# Shaping a minibinder against FK506-binding protein 1

The starting design is a 69-residue helical minibinder that rests two helices against its target, FK506-binding protein 1.

Starting design: MSERLRRLFEEIFALLSVLLFEAADRMSPEEIRRASRELQAERQRVYESGDEERAEAFIRKLQRELAAV

Target: MGVEITIIKEGKGNIPPVGSNVTVHHAGTLTNGTVFDSSRKRGQPFNFKLGAGQVIKGWDEGVAKMKVGETSKLTISPDFGYGARGAGGVIPPNATLVFEVELITFK

This is the structural model for those sequences.
Amino acid sequence: MGVEITIIKEGKGNIPPVGSNVTVHHAGTLTNGTVFDSSRKRGQPFNFKLGAGQVIKGWDEGVAKMKVGETSKLTISPDFGYGARGAGGVIPPNATLVFEVELITFK
Amino acid sequence: MSERLRRLFEEIFALLSVLLFEAADRMSPEEIRRASRELQAERQRVYESGDEERAEAFIRKLQRELAAV
Repeated sequence: MGVEITIIKEGKGNIPPVGSNVTVHHAGTLTNGTVFDSSRKRGQPFNFKLGAGQVIKGWDEGVAKMKVGETSKLTISPDFGYGARGAGGVIPPNATLVFEVELITFK
Repeated sequence: MSERLRRLFEEIFALLSVLLFEAADRMSPEEIRRASRELQAERQRVYESGDEERAEAFIRKLQRELAAV
């Protein structure tokens, strides 16, 4: 399983269909505890088109299973993240990624 | 979408995430919100273009900015 979902807070809304524009807050860490991303730190939610390859595979698959209002931890294996290559010297090779994602809305 | 373009989009996602995370420590809340909004709008335009050269140029821009943080 390339993405493991652990619900932190259940949502009561609908699950976004593939192709919708979703809005999330999120924070990302490496398994060594290094935080590399936080939408709350920058005060700006993140928008992307679900299932369109605009984000890593673990996000496209994981967020597609979440309900609006849900906050979940996505533990993403390297092959659903950035693989053996990593990303631009910022994500190391073979990194497991841990994201806390709040699904705010979709349209 | 080609595999190369998808990889470029994933690289942009990572670079933008790390850049804004690092820059937030050096900017006021209002400044980082504006910078985030502007860069995310540019990201969206690059994604909509489907243009590999434009995606590569945006990656180089993000790399330069990250190095300067």

On the binder's first helix, Phe13 sits among target Phe46, Val55, Ile56 and Trp59, while Phe21 lies across target Val35, Phe36, Asp37, Ser38 and Lys41. The second helix follows target Arg42 through Asn47 and reaches target Gln54. Below, target residues are always marked as such, and all others belong to the binder.

All structures and binding outcomes here are computed, not measured.

## Ala14 to Leu

With Ala14 to Leu, is binding tightened or loosened?

Prediction: Seemingly neither. On the first helix, alanine touches target Tyr82, and leucine also reaches target Phe36, Ala87 and Ile91. Glu11 and Val18 lose contacts, however, which may cancel the gain. The starting design remains the running best.

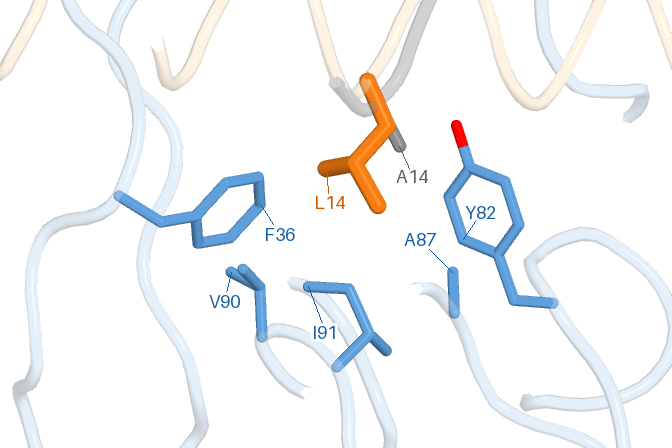
Ala14 to Leu near target Phe36, Tyr82 and Ile91, with the old side chain gray, the new one orange and target residues blue. Each close-up shows one of several predicted models, with close polar atoms joined by dashes; the text goes by what most predictions agree on, which may be fewer bonds.

## Glu11 to Leu, Phe21 to Ile and Gln40 to Ser

Is the binder improved by these substitutions?

Prediction: It appears not; binding worsens, and they are dropped. The original residues touch target Ala87 and Gly88, the patch around target Phe36, and target Phe46, respectively. This design cannot be placed reliably, so its contacts offer no explanation.

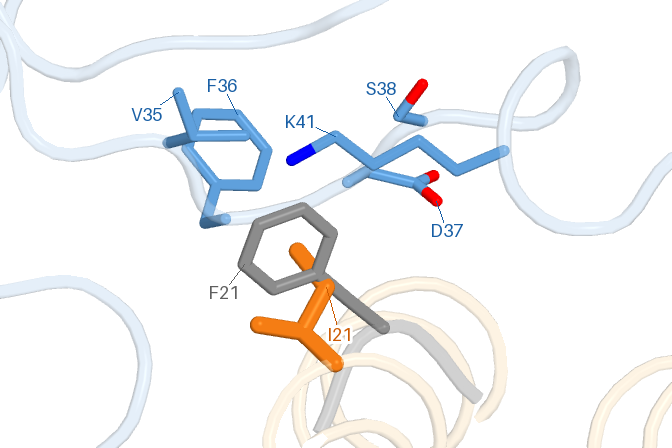
Phe21 to Ile beside target Val35, Phe36 and Lys41.

## Glu10 to Arg

Is Glu10 to Arg likely to make the binder stickier?

Prediction: Yes, likely stickier. Glutamate on the first helix rests against target Tyr82. Arginine lies along target Val55 and Ile56 and hydrogen-bonds to the former's backbone, while its own backbone bonds to target Tyr82. A long chain tipped with hydrogen-bond donors plausibly suits this mix of greasy side chains and exposed backbone. This becomes the running best.

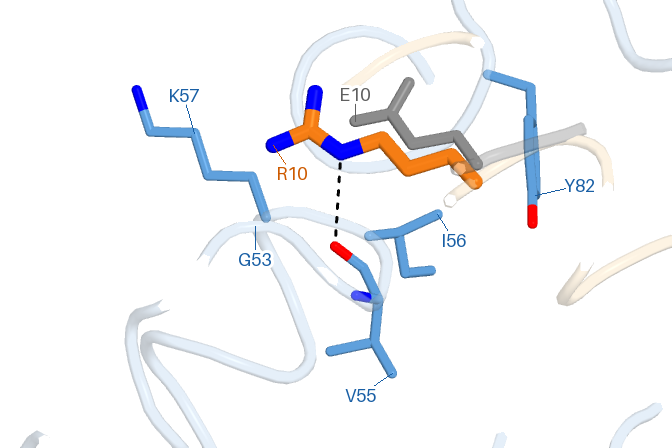
Glu10 to Arg beside target Val55, Ile56 and Tyr82.

## Phe21 to Tyr

Is binding lost with Phe21 to Tyr?

Prediction: No, it's preserved. Tyrosine covers the same patch and keeps the backbone hydrogen bond to target Lys41, so its hydroxyl seems to add little. The running best keeps phenylalanine.

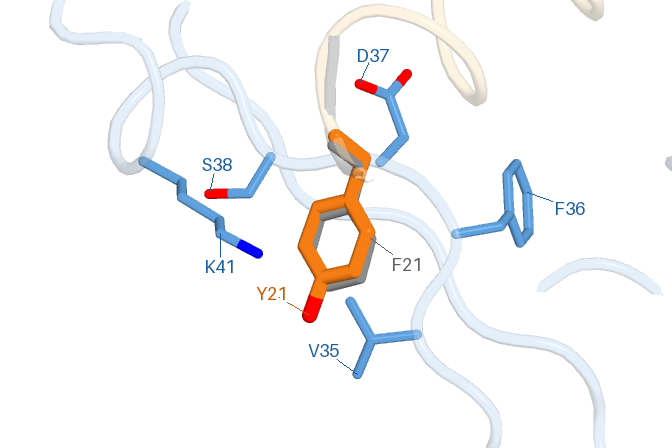
Phe21 to Tyr against target Val35 through Ser38 and Lys41.

## Phe21 to Lys and Ser36 to Tyr

Would this pair bind any differently from the running best?

Prediction: Yes, far more weakly. Lys21 holds only target Val35 and Phe36. On the second helix, Tyr36 gives up target Arg42 but bonds to the backbone of target Pro45 and Asn47, while Arg10 loses its bond to target Val55. Losing the ring at position 21 is a plausible cause, though the effects are not separated. Neither is kept.

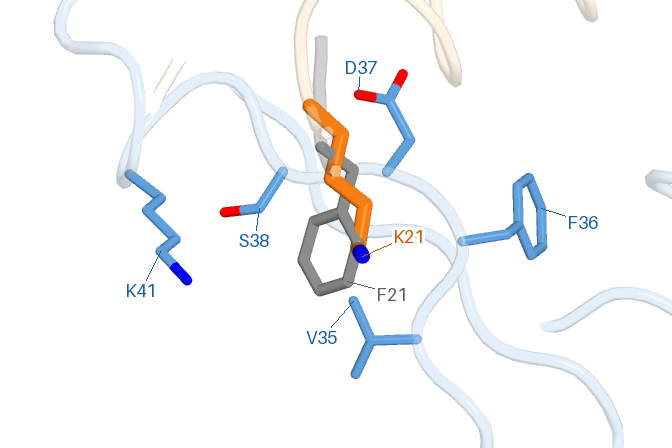
Phe21 to Lys near target Val35, Phe36 and Lys41.

## Phe21 to Tyr and Ser36 to Ala

With these substitutions, is binding tightened or loosened?

Prediction: Seemingly neither. Tyr21 preserves the ring's contacts, and Ala36 still touches target Arg42 and Gln44, suggesting that serine's hydroxyl is dispensable. The running best stands.

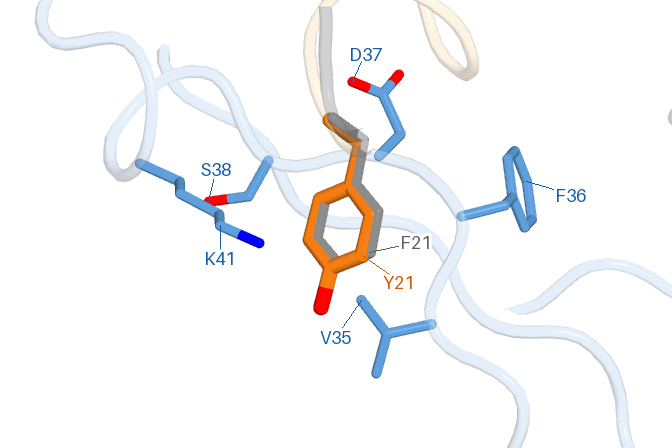
Phe21 to Tyr beside target Phe36, Asp37 and Lys41.

## Phe13 to Gly, Leu15 to Phe and Arg37 to Leu

Is the binder improved by this combination?

Prediction: It appears not; binding worsens sharply. Glycine vacates the hydrophobic pocket around target Trp59 and may also loosen the helix. Phe15 adds target Gly88 to its contact with target Val90, and Leu37 settles against target Gln44. The empty pocket is the likeliest cause, though it is not tested alone. All are discarded.

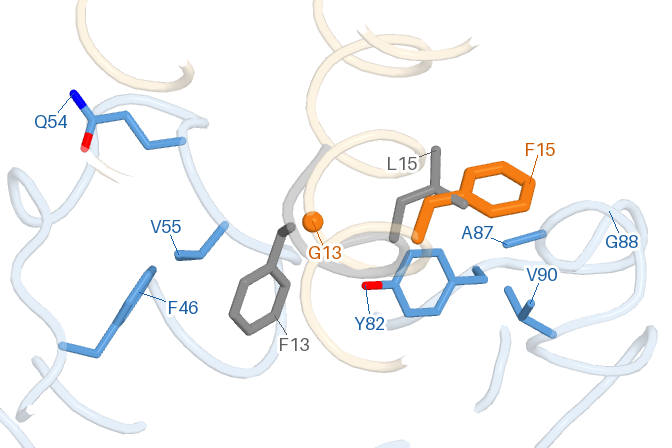
Phe13 to Gly and Leu15 to Phe with target Phe46, Val55, Tyr82 and Val90.

## Phe9 to Ala

Is Phe9 to Ala likely to make the binder stickier?

Prediction: No, likely less sticky. The first-helix ring leans on target Gln54, which alanine only grazes. Neighboring Arg10 also loses its bond to target Val55, so the ring may help seat this turn. Phe9 stays.

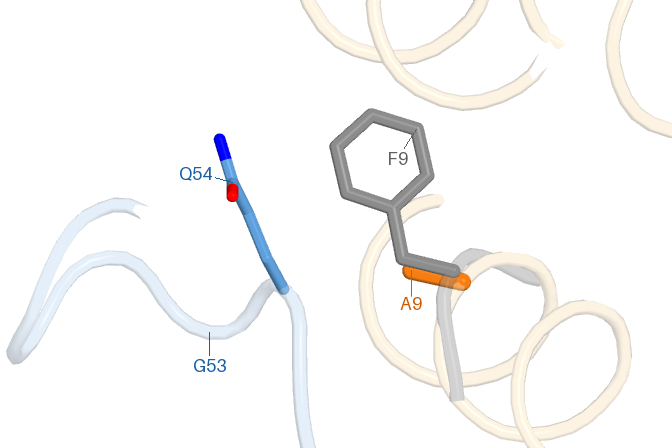
Phe9 to Ala beside target Gly53 and Gln54.

## Leu15 to Gln and Phe21 to Tyr

Is binding lost with this pair?

Prediction: No, it's gained. Gln15 keeps leucine's contact with target Val90, and its amide adds a hydrogen bond to the backbone of target Gly88. Since Tyr21 alone changes little, glutamine probably supplies the gain. Both enter the running best.

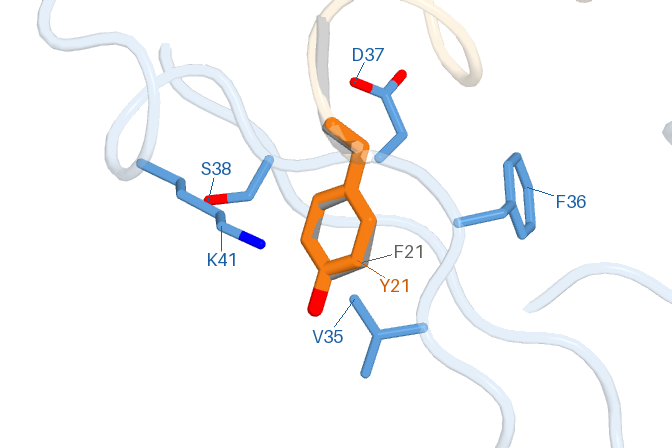
Phe21 to Tyr alongside target Val35, Ser38 and Lys41.

## Tyr47 to Phe

Would Tyr47 to Phe change how strongly the running best binds?

Prediction: No, essentially not. The second-helix ring still rests on target Gln54 but loses its hydrogen bond to that residue's backbone, a bond apparently worth little. Tyr47 stays.

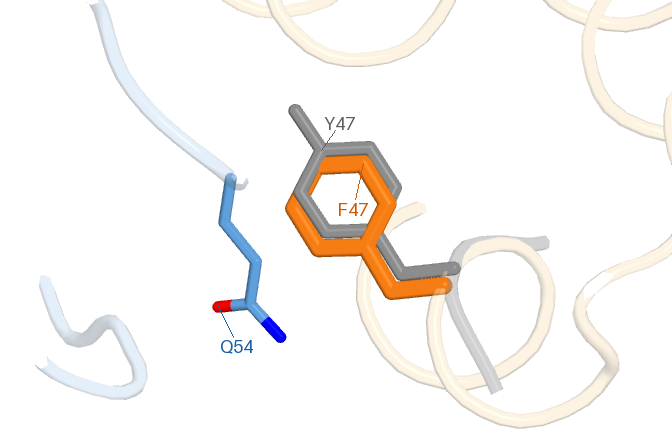
Tyr47 to Phe against target Gln54.

## Arg33 to Lys and Tyr47 to Phe

With these substitutions, is binding tightened or loosened?

Prediction: Seemingly neither. Arg33 on the second helix sits against target Gly43, whereas lysine keeps the charge but merely skims that loop. Phe47 again holds target Gln54. Neither is adopted.

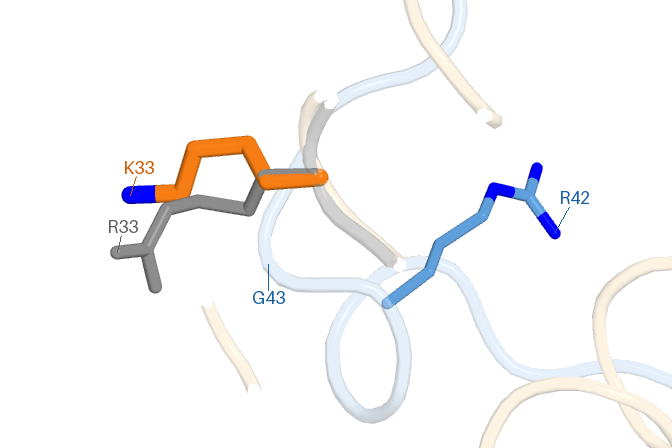
Arg33 to Lys near target Arg42 and Gly43.

## Glu11 to Asp, Ser17 to Gly and Tyr47 to Phe

Is the binder improved by this combination?

Prediction: It appears so, and it becomes the running best. The substitutions remove hydrogen bonds to target Gly88, Asp37 and Gln54, respectively. Yet Phe13 now reaches target Phe99 and Arg10 reaches target Lys57, while Phe9 leaves target Gln54. Smaller side chains at 11 and 17 may let the first helix settle closer, but neither can be credited individually.

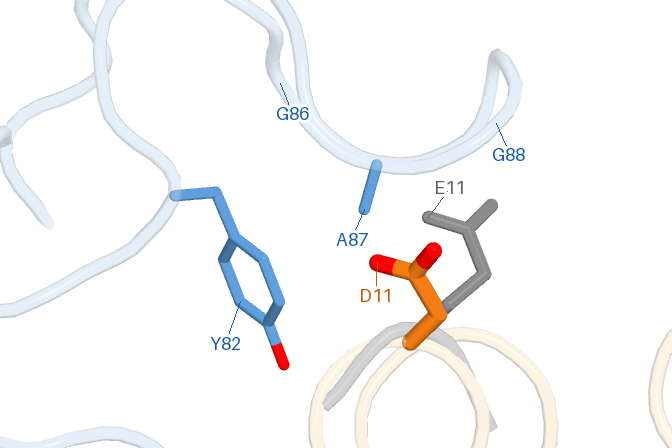
Glu11 to Asp near target Tyr82, Ala87 and Gly88.

## Arg37 to Ala

Is Arg37 to Ala likely to make the binder stickier?

Prediction: No, likely unchanged. Packing against target Gln44 gives way to a hydrogen bond from the binder's backbone, so the long side chain seems unnecessary. The running best stands.

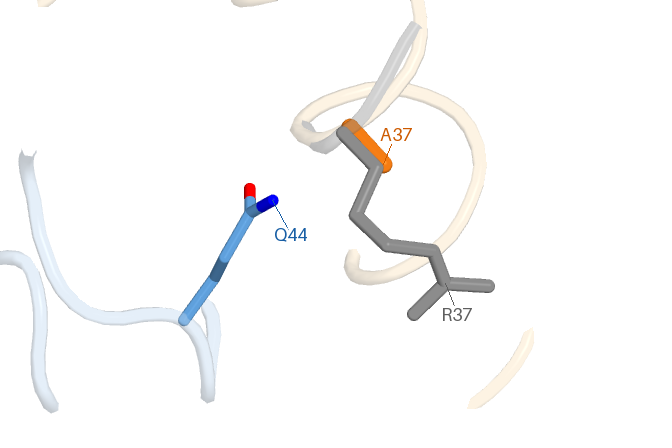
Arg37 to Ala beside target Gln44.

## Asp11 to Gln and Arg37 to Tyr

Is binding lost with this pair?

Prediction: No, it's preserved. Gln11, like aspartate, only brushes the surface around target Tyr82, and Tyr37 makes the same backbone bond to target Gln44 as alanine. Both positions look tolerant here, and neither substitution is kept.

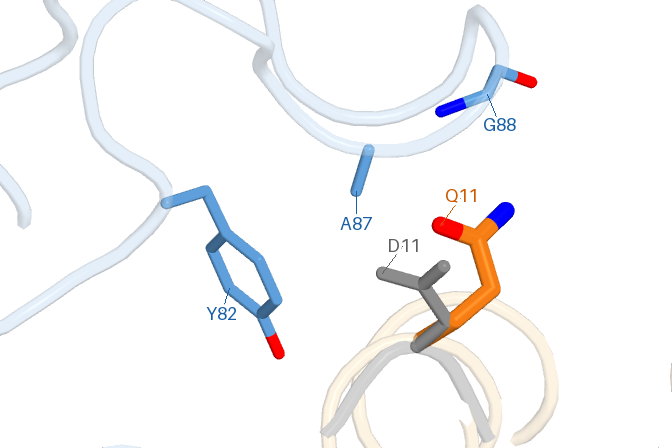
Asp11 to Gln near target Tyr82, Ala87 and Gly88.

## Tyr21 to Lys, Ala24 to Trp and Gln40 to Lys

Would this design bind any differently from the running best?

Prediction: Yes, far more weakly, and it is dropped. In the running best, Tyr21 and Ala24 meet target Lys41, and Gln40 meets target Phe46. No dependable arrangement emerges for the new design, so charge repulsion and crowding near target Lys41 remain guesses.

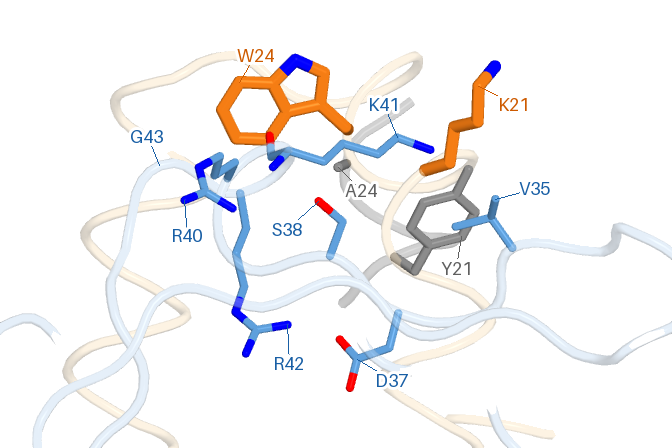
Tyr21 to Lys and Ala24 to Trp, overlaid on the earlier design's pose, near target Asp37, Lys41 and Arg42.

## Leu20 to Trp and Arg33 to Glu

With these substitutions, is binding tightened or loosened?

Prediction: Greatly loosened, by the look of it. Trp20 touches target Arg42 as leucine does, but Glu33 leaves target Gly43. Ala24 shifts from target Lys41 to target Arg42, and Arg10 loses its bond to target Val55. Added bulk, reversed charge or both may displace the binder. Neither is kept.

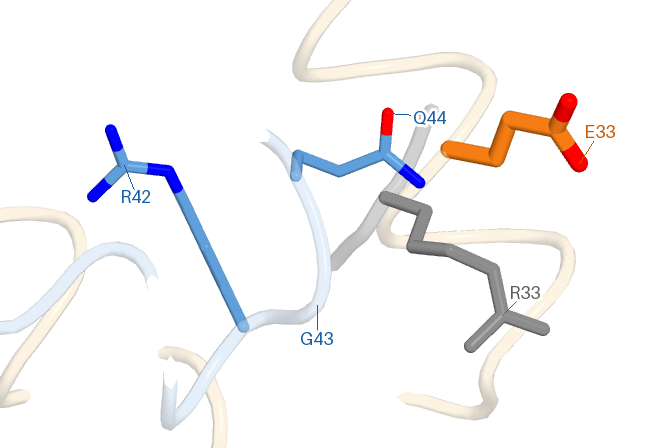
Arg33 to Glu beside target Arg42, Gly43 and Gln44.

## Tyr21 to Asp

Is the binder improved by Tyr21 to Asp?

Prediction: It appears not; binding worsens greatly. Aspartate gains a salt bridge with target Lys41 but uncovers target Val35 and Ser38, and Phe13 loses target Phe99. An exposed charge pair seems a poor replacement for a broad aromatic face. Tyr21 stays.

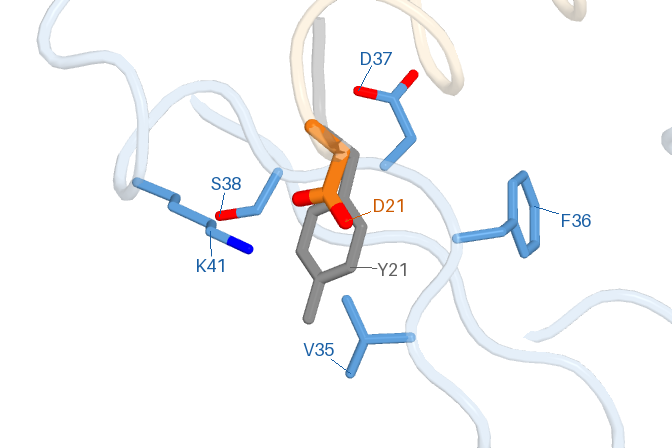
Tyr21 to Asp with target Val35, Ser38 and Lys41.

## Gly17 to Gln and Ile32 to Tyr

Is this pair likely to make the binder stickier?

Prediction: No, likely much less sticky. Where glycine hardly meets the target, Gln17 hydrogen-bonds to target His26 and Asp37. On the second helix, Tyr32 keeps target Arg42 and adds target Gln44. However, Ala14 loses its backbone bond to target Tyr82, and Leu20 leaves target Arg42. Either larger residue may prop the binder away, and both are dropped.

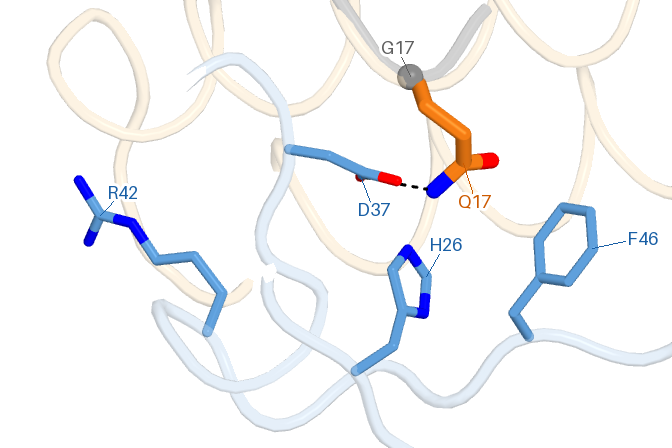
Gly17 to Gln among target His26, Asp37, Arg42 and Phe46.

## Arg10 to Leu, Arg37 to Lys and Leu66 to Phe

Is binding lost with these substitutions?

Prediction: Yes, binding declines steeply. Leu10 still touches target Val55 and Ile56 but loses arginine's side-chain hydrogen bond and its reach to target Lys57. Lys37 keeps target Gln44, and position 66 on the third helix makes little contact before or after. Suspicion falls on Leu10, though it is not isolated. None is kept.

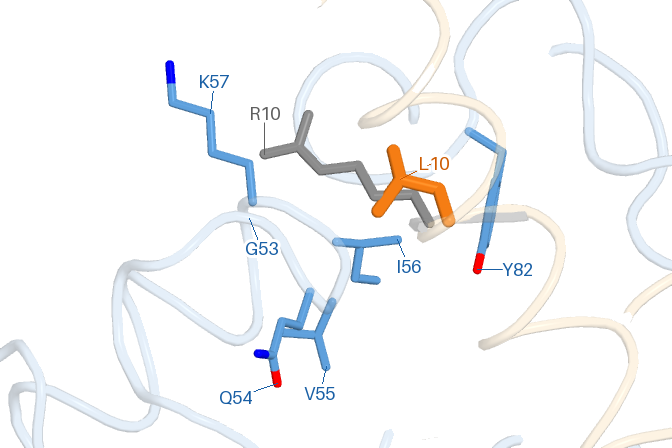
Arg10 to Leu beside target Val55, Ile56 and Lys57.

## The resulting design

The overall best carries Glu10 to Arg, Glu11 to Asp, Leu15 to Gln, Ser17 to Gly, Phe21 to Tyr and Tyr47 to Phe. It is predicted to bind far better than the starting design, with a confidently modelled interface.

Final design: MSERLRRLFRDIFAQLGVLLYEAADRMSPEEIRRASRELQAERQRVFESGDEERAEAFIRKLQRELAAV

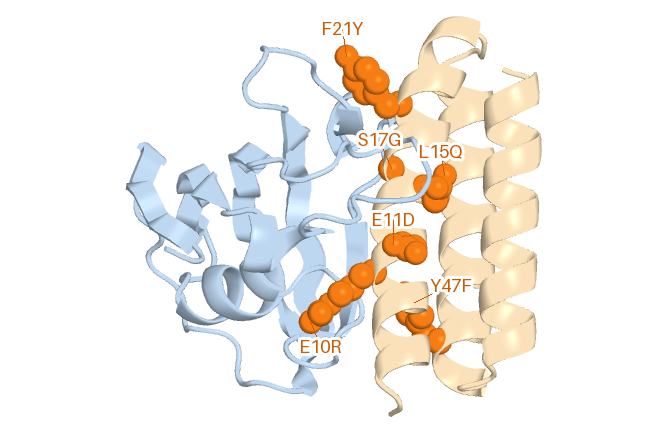
The whole final complex, with the target pale blue, the binder pale orange and side chains that differ from the start as orange spheres.

## What does this target want from a binder?

The predictions favor an interface carried by the first helix. Phe13 fills the hydrophobic pocket around target Trp59, and phenylalanine or tyrosine at 21 covers the patch around target Phe36. Long hydrogen-bond donors, Arg10 and probably Gln15, suit the backbone of target Val55 and Gly88. A small residue at 17 looks helpful, though that evidence comes only from combined substitutions. The second helix tolerates alanine at 36, alanine or tyrosine at 37, and either ring at 47.

The predictions disfavor a charged residue at 21 and, while Phe9 touches the target, trimming it to alanine. Less directly, they warn against emptying position 13, putting leucine at 10, or adding bulk near target Lys41 and Arg42. They favor keeping the first helix seated over gaining new hydrogen bonds or salt bridges at its expense.